# Nanobody design review: ribosomal protein bL21

The target is the bacterial large ribosomal subunit protein bL21.

Target sequence: MFAVIRTGGKQYRVAENDVIKIEKLAGEPGDAVSFGEVLMIGGEGDAKIGAPLVEGATVQAEVVEQMRNKKVIIFKKRRRQNSRRKNGHRQHQSIVRITGISA

Starting nanobody, numbered sequentially along the chain: EVQLVESGGGVVQPGGSLRLSCAASGFTISSNPMYWYRQAAGIERELIASISISGYIYYADSVKGRFTISRDNSENTMYLQMNSLRAEDTGLYYCVKSEIGFVGSGPPPKVWGQGTLVTVSS

Here is the predicted structure of the unmutated complex.
């Protein structure tokens, strides 16, 4: 059985015990959280397709780690403005483990 | 009513050990994420260890390898075994329970104990 959830403006196909990296959630490692935006549930019997959300469905997860992606400095020597330039945008991500899917 | 009562703090020499206890009431300790935080003077509270509902364990780098979190569901009690204590481990240690959160609603609310003082000094 799997679900498709939406969080942080992105979609993820998940099953119980999956460990996924997603857009940052508020909280600490160890927190138990529920995803309420479930777009579909499938993999066993008839699929449940949301319009847009599957009513009453949730996906349970636990926060494993809160992390921030490091900015990548390109060693190819950008040239070319006579300076090294960082990307101006940093991403914050959470690693979560899926503990259950409720329909 | 939810209550968290810490005990086991005290004065210990560097390199020594202490075991903290957190007796929980008003809920079943295995039904919620549980945490140890500490606060040294003049510093914000620091998460040092957690145990999730599923039993996954987190340690801050500052204590990894020296501290061990555990729970005893039959006694409804969480523990922190602290070994190889250092002066920088001095502070007030809090037992913390978290509610189950909902994504998009901010951090899950937490309930704090009153803390137990650990002093590591020569």
């Amino acid at each position: 059985m799997f679900a498709v959830i939406r969080t942080g403006g992105k979609q993820y196909r998940v099953a119980e015990n999956d460990v996924i990296k997603i857009e940052k959630l508020a909280g600490e490692p160890g927190d138990a959280v529920s995803f309420g935006e479930v777009l579909m549930i499938g993999g066993e019997g008839d699929a449940k397709i949301g319009a847009p959300l599957v009513e009453g469905a949730t996906v349970q997860a636990e926060v494993v780690e809160q992390m921030r992606n490091k900015k990548v400095i390109i060693f190819k020597k950008r040239r070319r403005q006579n300076s090294r330039r960082k990307n101006g945008h940093r991403q914050h991500q959470s690693i979560v483990r899926i503990t259950g899917i409720s329909a | 009513e939810v209550q968290l009562v810490e005990s086991g703090g005290g004065v210990v020499q560097p390199g020594g050990s202490l075991r903290l206890s957190c007796a929980a009431s008003g809920f079943t300790i295995s039904s919620n994420p549980m945490y140890w935080y500490r606060q040294a003077a003049g510093i914000e509270r620091e998460l040092i260890a957690s145990i999730s509902i599923s039993g996954y364990i987190y340690y801050a780098d500052s204590v990894k390898g020296r501290f061990t979190i555990s729970r005893d569901n039959s006694e409804n009690t969480m523990y922190l075994q602290m070994n190889s204590l250092r002066a920088e481990d001095t502070g007030l240690y809090y037992c913390v329970k978290s509610e189950i959160g909902f994504v998009g609603s901010g951090p899950p609310p937490k309930v704090w104990g009153q803390g137990t003082l650990v002093t590591v000094s020569s």

All structures and outcomes here are computed predictions, not measurements, and real binding may differ.

## Step 1. S50M/V103M/P107S

With S50M/V103M/P107S introduced, predicted affinity falls sharply. In the starting binder, S50 in CDR2 hydrogen-bonds to the backbone of target P29. In CDR3, V103 rests against target L25, V33, S34 and F35, and P107 against target A26.

The variant docks differently, with M50 on target V64, M103 on target K10 and S107 hydrogen-bonded to target D18. No single mutation can be blamed, and the starting sequence remains the working design.

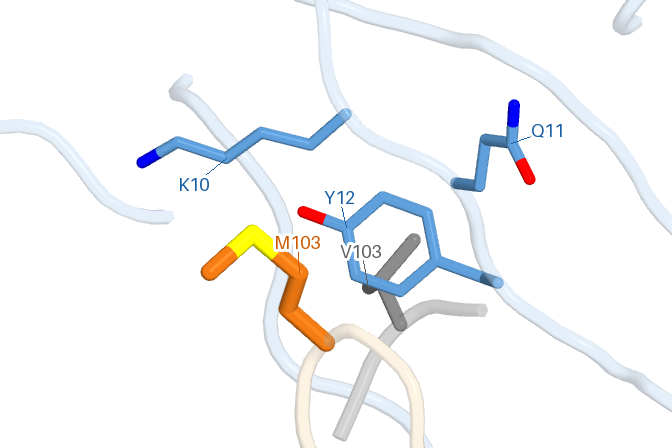
V103M near target K10, Q11 and Y12, with the old binder laid onto the new pose, the old side chain gray, the new one orange and target residues blue. Dashes in these pictures mark polar contacts in a single prediction; only those that persist from model to model count as bonds in the text.

## Step 2. V103K

As far as predicted binding goes, V103K is highly detrimental. The valine fits against target L25, V33 and F35 while its backbone pairs with target S34, but the lysine variant cannot be placed reliably. A long, charged side chain probably suits this hydrophobic patch poorly. V103 stays.

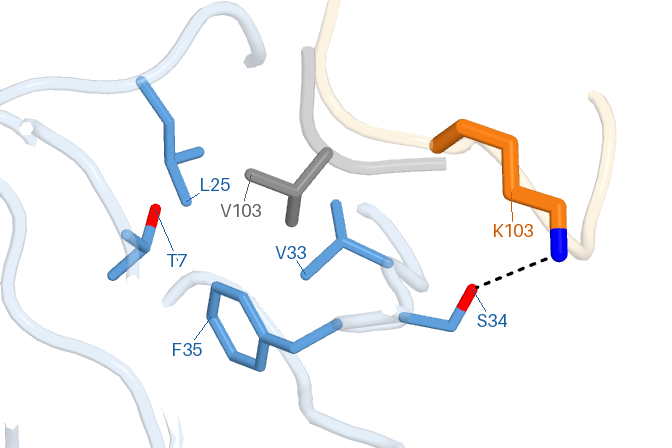
V103K with target T7, L25, V33, S34 and F35.

## Step 3. G101Y

The predicted change in binding for G101Y is an increase. This CDR3 glycine pairs with the backbone of target strand residues A32 and S34. Tyrosine keeps that pairing, lies against target D31 and V33, and hydrogen-bonds to D31 and the backbone of target A26.

Binder F102 also gains contact with target G36, while binder P108 leaves D31. The ring plausibly helps by covering surface that glycine leaves bare. G101Y joins the working design.

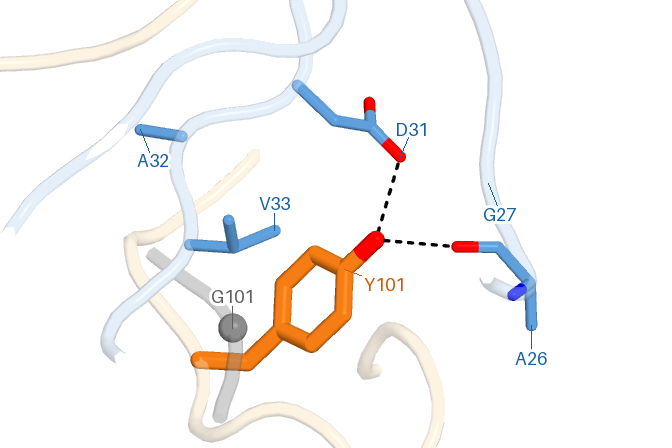
G101Y with target A26, G27, D31, A32 and V33.

## Step 4. S52H/Y58V

Introduced into the working design, S52H/Y58V is a major setback for modelled binding. In CDR2, S52 sits against target G30 and hydrogen-bonds to target E62, while Y58 covers target P29. The variant has no dependable docking. Histidine may disturb the serine's bond, or valine may be too short to replace the ring. Neither is kept.

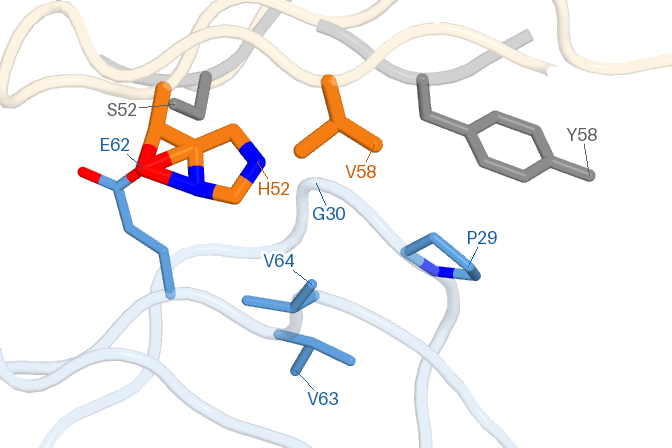
S52H/Y58V with target P29, G30, E62, V63 and V64.

## Step 5. Y35T/I53N/Y101A

With Y35T/I53N/Y101A in place, expected affinity drops steeply. Binder Y35, in CDR1, and Y101 both hydrogen-bond to target D31, whereas I53 in CDR2 only grazes target A32 and E62. The variant's position on the target is uncertain. Removing both tyrosines from around D31 is a plausible cause, though I53N may contribute. The working design stands.

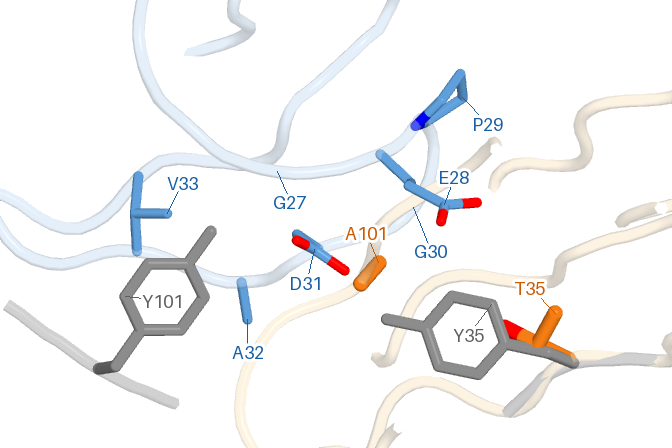
Y101A and Y35T, laid onto the earlier design's pose, with target G27 through V33.

## Step 6. N32Y/Y101G

For predicted binding, N32Y/Y101G is roughly neutral. Binder position 32, in CDR1, makes no lasting contact as either residue. G101 gives up the tyrosine's side-chain contacts but keeps the backbone pairing. Binder P33, V103 and P108 gain contact with target G30, S34 and D31 respectively, and binder F102 loses target G36.

Reversing step 3 might be expected to cost more. These shifts or an indirect effect of N32Y may compensate. The working design keeps N32 and Y101.

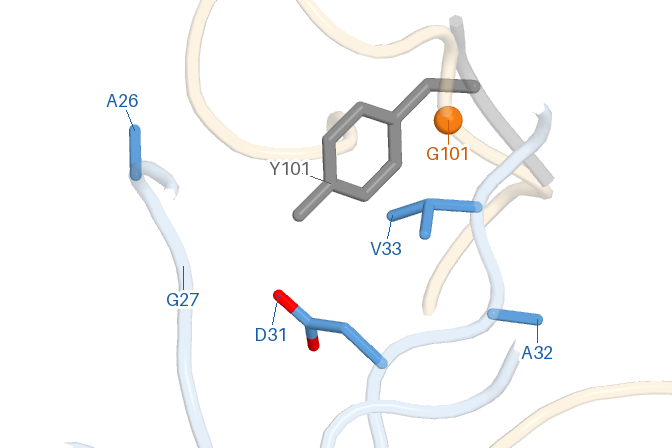
Y101G with target A26, G27, D31, A32 and V33.

## Step 7. Y58R/Y101T

The computed effect of Y58R/Y101T is a large decrease in binding. Binder R58 still lies on target P29 and adds a hydrogen bond to the backbone of target V64. T101 loses the ring's contacts and pairs only with target S34, and binder S50 loses its bond to P29. Looser strand pairing may contribute, despite new contacts from binder Y35 and P108 to target D31. Both mutations are dropped.

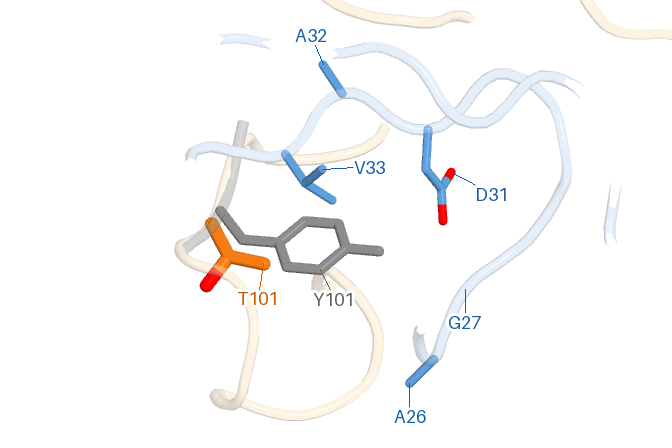
Y101T with target A26, G27, D31, A32 and V33.

## Step 8. Y35F/S52M/Y56R

In this binder, Y35F/S52M/Y56R is an essentially neutral change for predicted binding. F35 trades a hydrogen bond to target D31 for packing against target G30 and D31, while binder S98 picks up a bond to D31. M52 still touches target G30 and E62 but lacks the serine's hydrogen bond.

In CDR2, Y56 lies on target V64 and R97, and its replacement stays against R97, bringing like charges together. The mutations may be individually mild or may offset one another. None is carried forward.

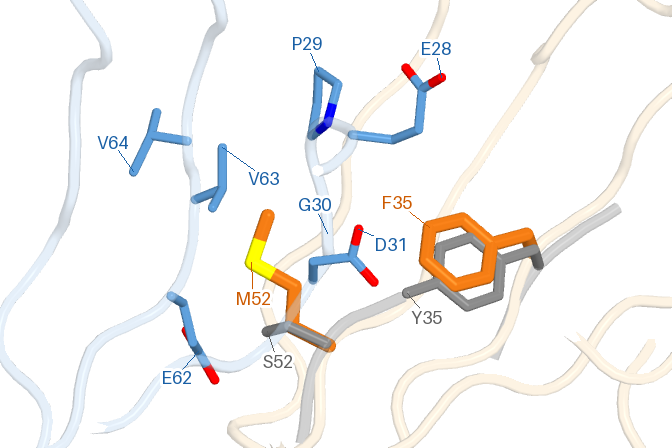
Y35F and S52M with target E28 through D31 and E62 through V64.

## Step 9. V103M

With V103M alone, modelled affinity falls a long way. Methionine keeps the valine's contacts with target L25, V33 and F35 and its backbone bond to target S34, so those contacts do not explain the loss. Nearby, binder Y101 stops packing against target D31, and binder F102 leaves target G36. The longer side chain may nudge the loop out of place. V103 is retained.

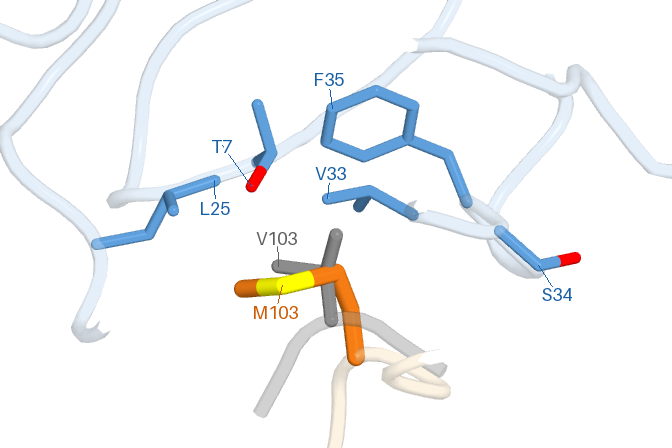
V103M with target T7, L25, V33, S34 and F35.

## Step 10. P33K/Y35P/Y101H

Where predicted binding is concerned, P33K/Y35P/Y101H is severely detrimental. In CDR1, P33 rests on target D31 and A32, and binder Y35 and Y101 both hydrogen-bond to D31. No reliable complex emerges for the variant. Every mutation alters the surroundings of D31, and proline at 35 could also distort the binder's backbone. The set is discarded.

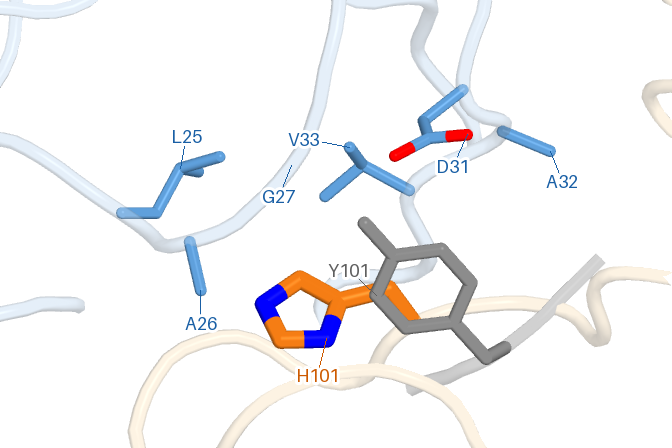
Y101H with target L25, A26, G27, D31, A32 and V33.

## Step 11. I100E/F102R/K110R

The expected change in binding for I100E/F102R/K110R is an increase. All lie in CDR3. E100 keeps the isoleucine's contact with target A32 and adds target V33. R102 only brushes target S34 and G36, where phenylalanine lay against both and against target T58. R110 preserves the lysine's salt bridge to target D31.

Arginine may engage that carboxylate better, but the contacts do not clearly explain the gain or assign it to one mutation. All three enter the working design.

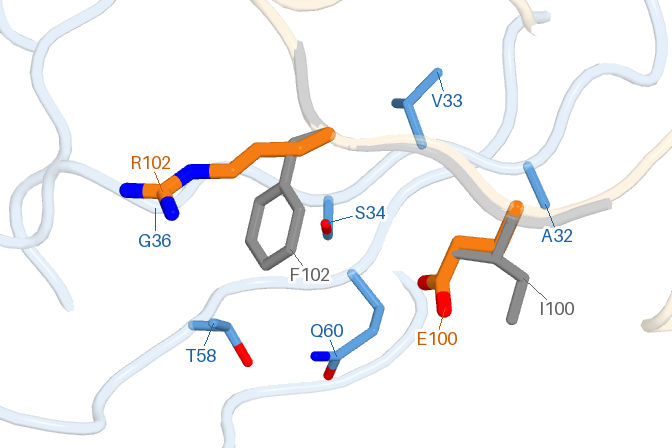
I100E and F102R with target A32, V33, S34, G36, T58 and Q60.

## Step 12. S52Y/E100V/Y101M

Introduced together, S52Y/E100V/Y101M is a serious setback for computed binding. The mutations replace binder S52's bond to target E62, E100's fit against target A32 and V33, and the Y101 hydroxyl that reaches target A26 and D31. The variant docks without confidence. As in step 4, a ring at 52 may be harder to accommodate than step 8's flexible methionine, although none is tested alone. The working design is unchanged.

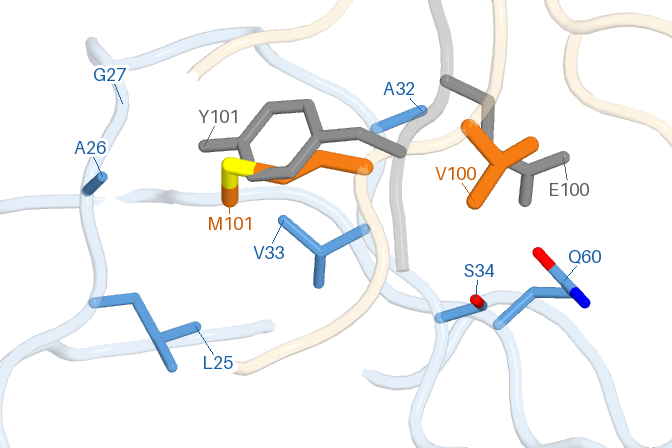
Y101M and E100V with target L25, A26, G27, A32, V33, S34 and Q60.

## Step 13. Y58R/Y101V/V103I

With Y58R/Y101V/V103I introduced, predicted affinity is much lower. Binder R58 only skims target P29 and V64, giving up the tyrosine's packing on P29. V101 keeps the backbone pairing without the ring's contacts, and I103 touches the same target residues as valine. The lost aromatic contacts are a likely cause, though extra bulk at 103 may matter too. Nothing is adopted.

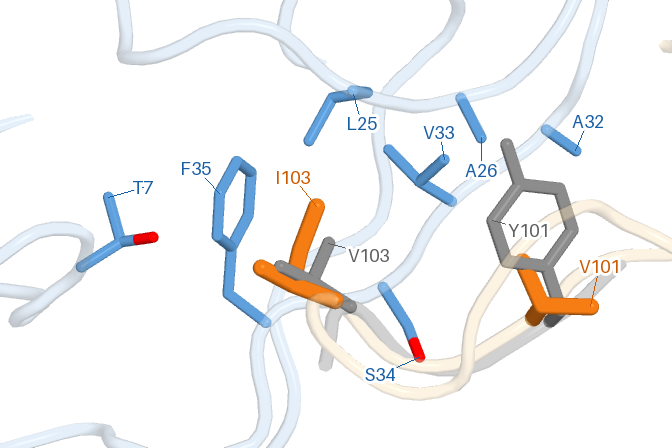
V103I and Y101V with target T7, L25, A26 and A32 through F35.

## Step 14. Y58W/R102L/P107Y

As far as modelled binding goes, Y58W/R102L/P107Y is detrimental. Binder W58 stays on target P29, and L102, like the arginine, makes only glancing contact. Y107 exchanges the proline's contact with target A26 for packing on target G27 and a hydrogen bond to target E28. Binder Y101 loses its bond to target D31. These shifts do not single out a cause, and the mutations are set aside.

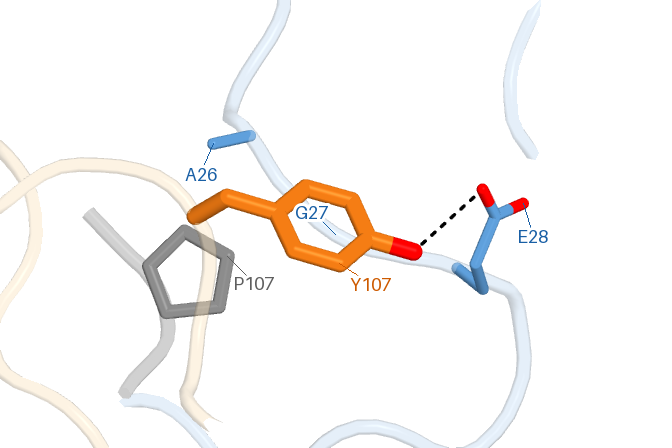
P107Y with target A26, G27 and E28.

## Step 15. S50G/V103A

The computed change for S50G/V103A is an increase in binding. G50 gives up the serine's bond to target P29. A103 keeps the backbone bond to target S34 and contact with target F35, but no longer reaches target L25 or V33.

Binder Y35 now lies against target E28 and bonds to its backbone, and binder P33 gains target G30. Binder Y56 leaves target R97, E100 leaves target V33, and Y101 loses its bond to target D31. Smaller side chains may let the binder settle into a better fit, but neither mutation is isolated. Both join the working design.

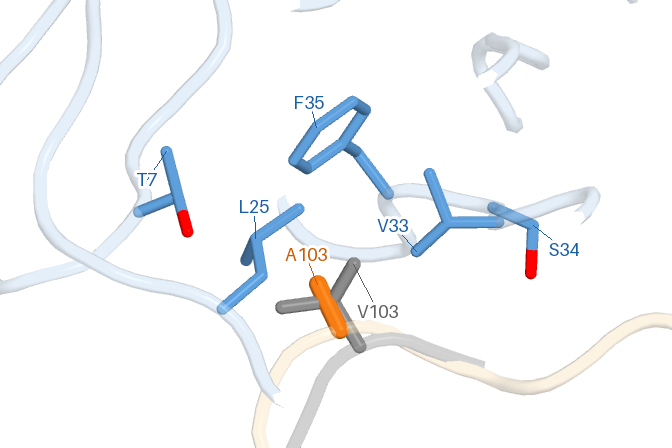
V103A with target T7, L25, V33, S34 and F35.

## Step 16. S98V/R110H

Introduced into this binder, S98V/R110H is a large setback for expected binding. Both CDR3 residues engage target D31, S98 by a hydrogen bond and R110 by a salt bridge. The variant has no trustworthy placement. Valine lacks a hydroxyl and histidine is mostly uncharged, so D31 is probably left short of partners. S98 and R110 stay.

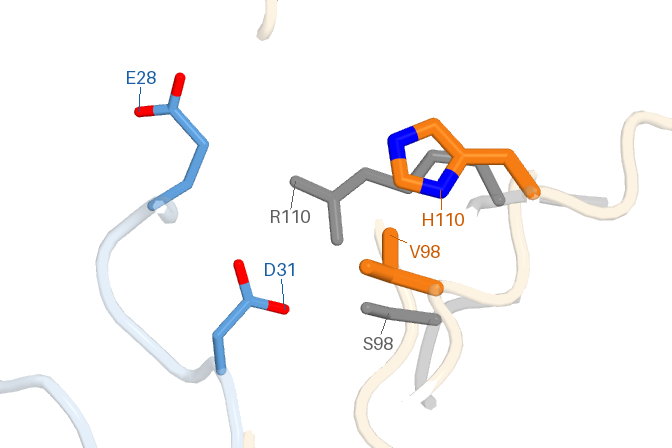
S98V/R110H, laid onto the earlier design's pose, with target E28 and D31.

## Step 17. Y101T

With Y101T alone, predicted affinity falls sharply. In the working design, Y101 lies against target A26, A32 and V33 and hydrogen-bonds to the A26 backbone. Threonine retains only the backbone pairing with target A32 and S34, and binder Y56 loses target V64.

The ring appears to matter even without its bond to target D31. Because glycine is tolerated in earlier designs, threonine's branching near the backbone may add a penalty of its own. Y101 is kept.

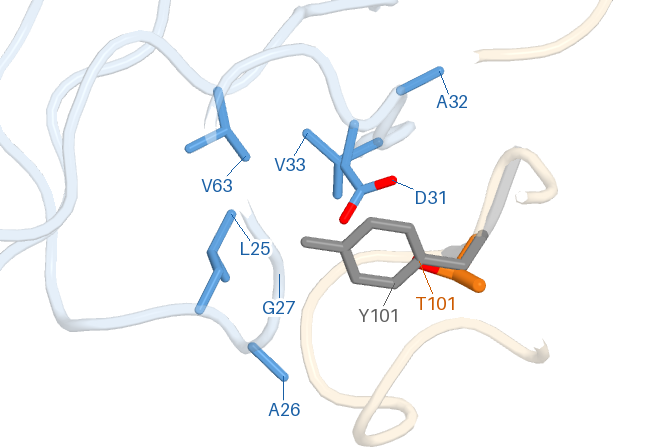
Y101T with target L25, A26, G27, D31, A32, V33 and V63.

## Step 18. S54T

For modelled binding, S54T is about neutral. This CDR2 serine hydrogen-bonds to target E62 and R97. Threonine keeps those bonds and packs against E62, but loses the bond from its own backbone to E62. Either hydroxyl seems adequate, and the working design retains S54.

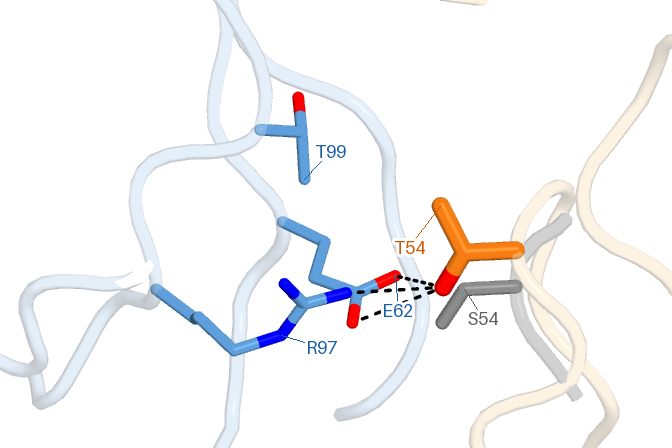
S54T with target E62, R97 and T99.

## Final design

The best design is the one from step 15, carrying S50G/I100E/G101Y/F102R/V103A/K110R. It is predicted to bind far better than the starting nanobody, and its interface is modelled with confidence.

Final sequence: EVQLVESGGGVVQPGGSLRLSCAASGFTISSNPMYWYRQAAGIERELIAGISISGYIYYADSVKGRFTISRDNSENTMYLQMNSLRAEDTGLYYCVKSEEYRAGSGPPPRVWGQGTLVTVSS

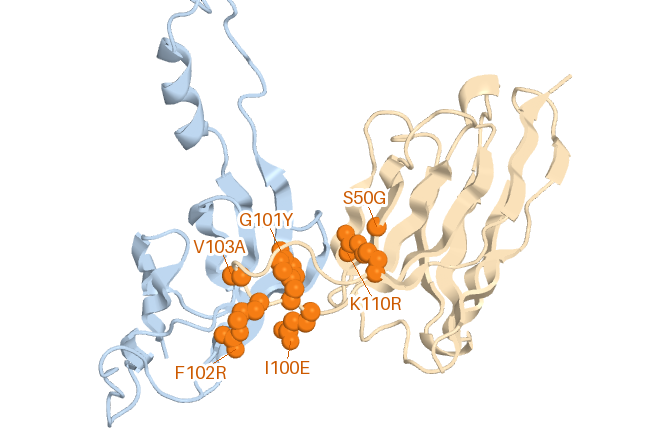
The final complex, with the target pale blue, the binder pale orange and side chains that differ from the start as orange spheres.

## What this target wants from a binder

The predictions favor a CDR3 whose backbone pairs with target A32 and S34 through binder positions 101 and 103. Tyrosine at 101 is the best-supported choice, covering target A26, A32 and V33. Position 103 favors a small nonpolar residue against target F35, either valine or, together with G50, alanine.

Around target D31, the favored arrangement is a positive charge at binder 110 with hydroxyls at 98 and 35, although F35 is tolerated in one combination. E100 and R102 accompany R110, so their separate value is unknown. In CDR2, the predictions favor an aromatic ring at 58 over target P29 and small hydroxyl side chains at 52 and 54 beside target E62. T54 is tolerated alone, as is M52 in combination.

The clearest things to avoid are threonine at binder 101 and lysine or methionine at 103, each of which sharply lowers predicted binding alone. Rings at 52, nonaromatic residues at 58 and removal of several partners of target D31 at once also fare poorly, though that evidence comes only from combined mutations.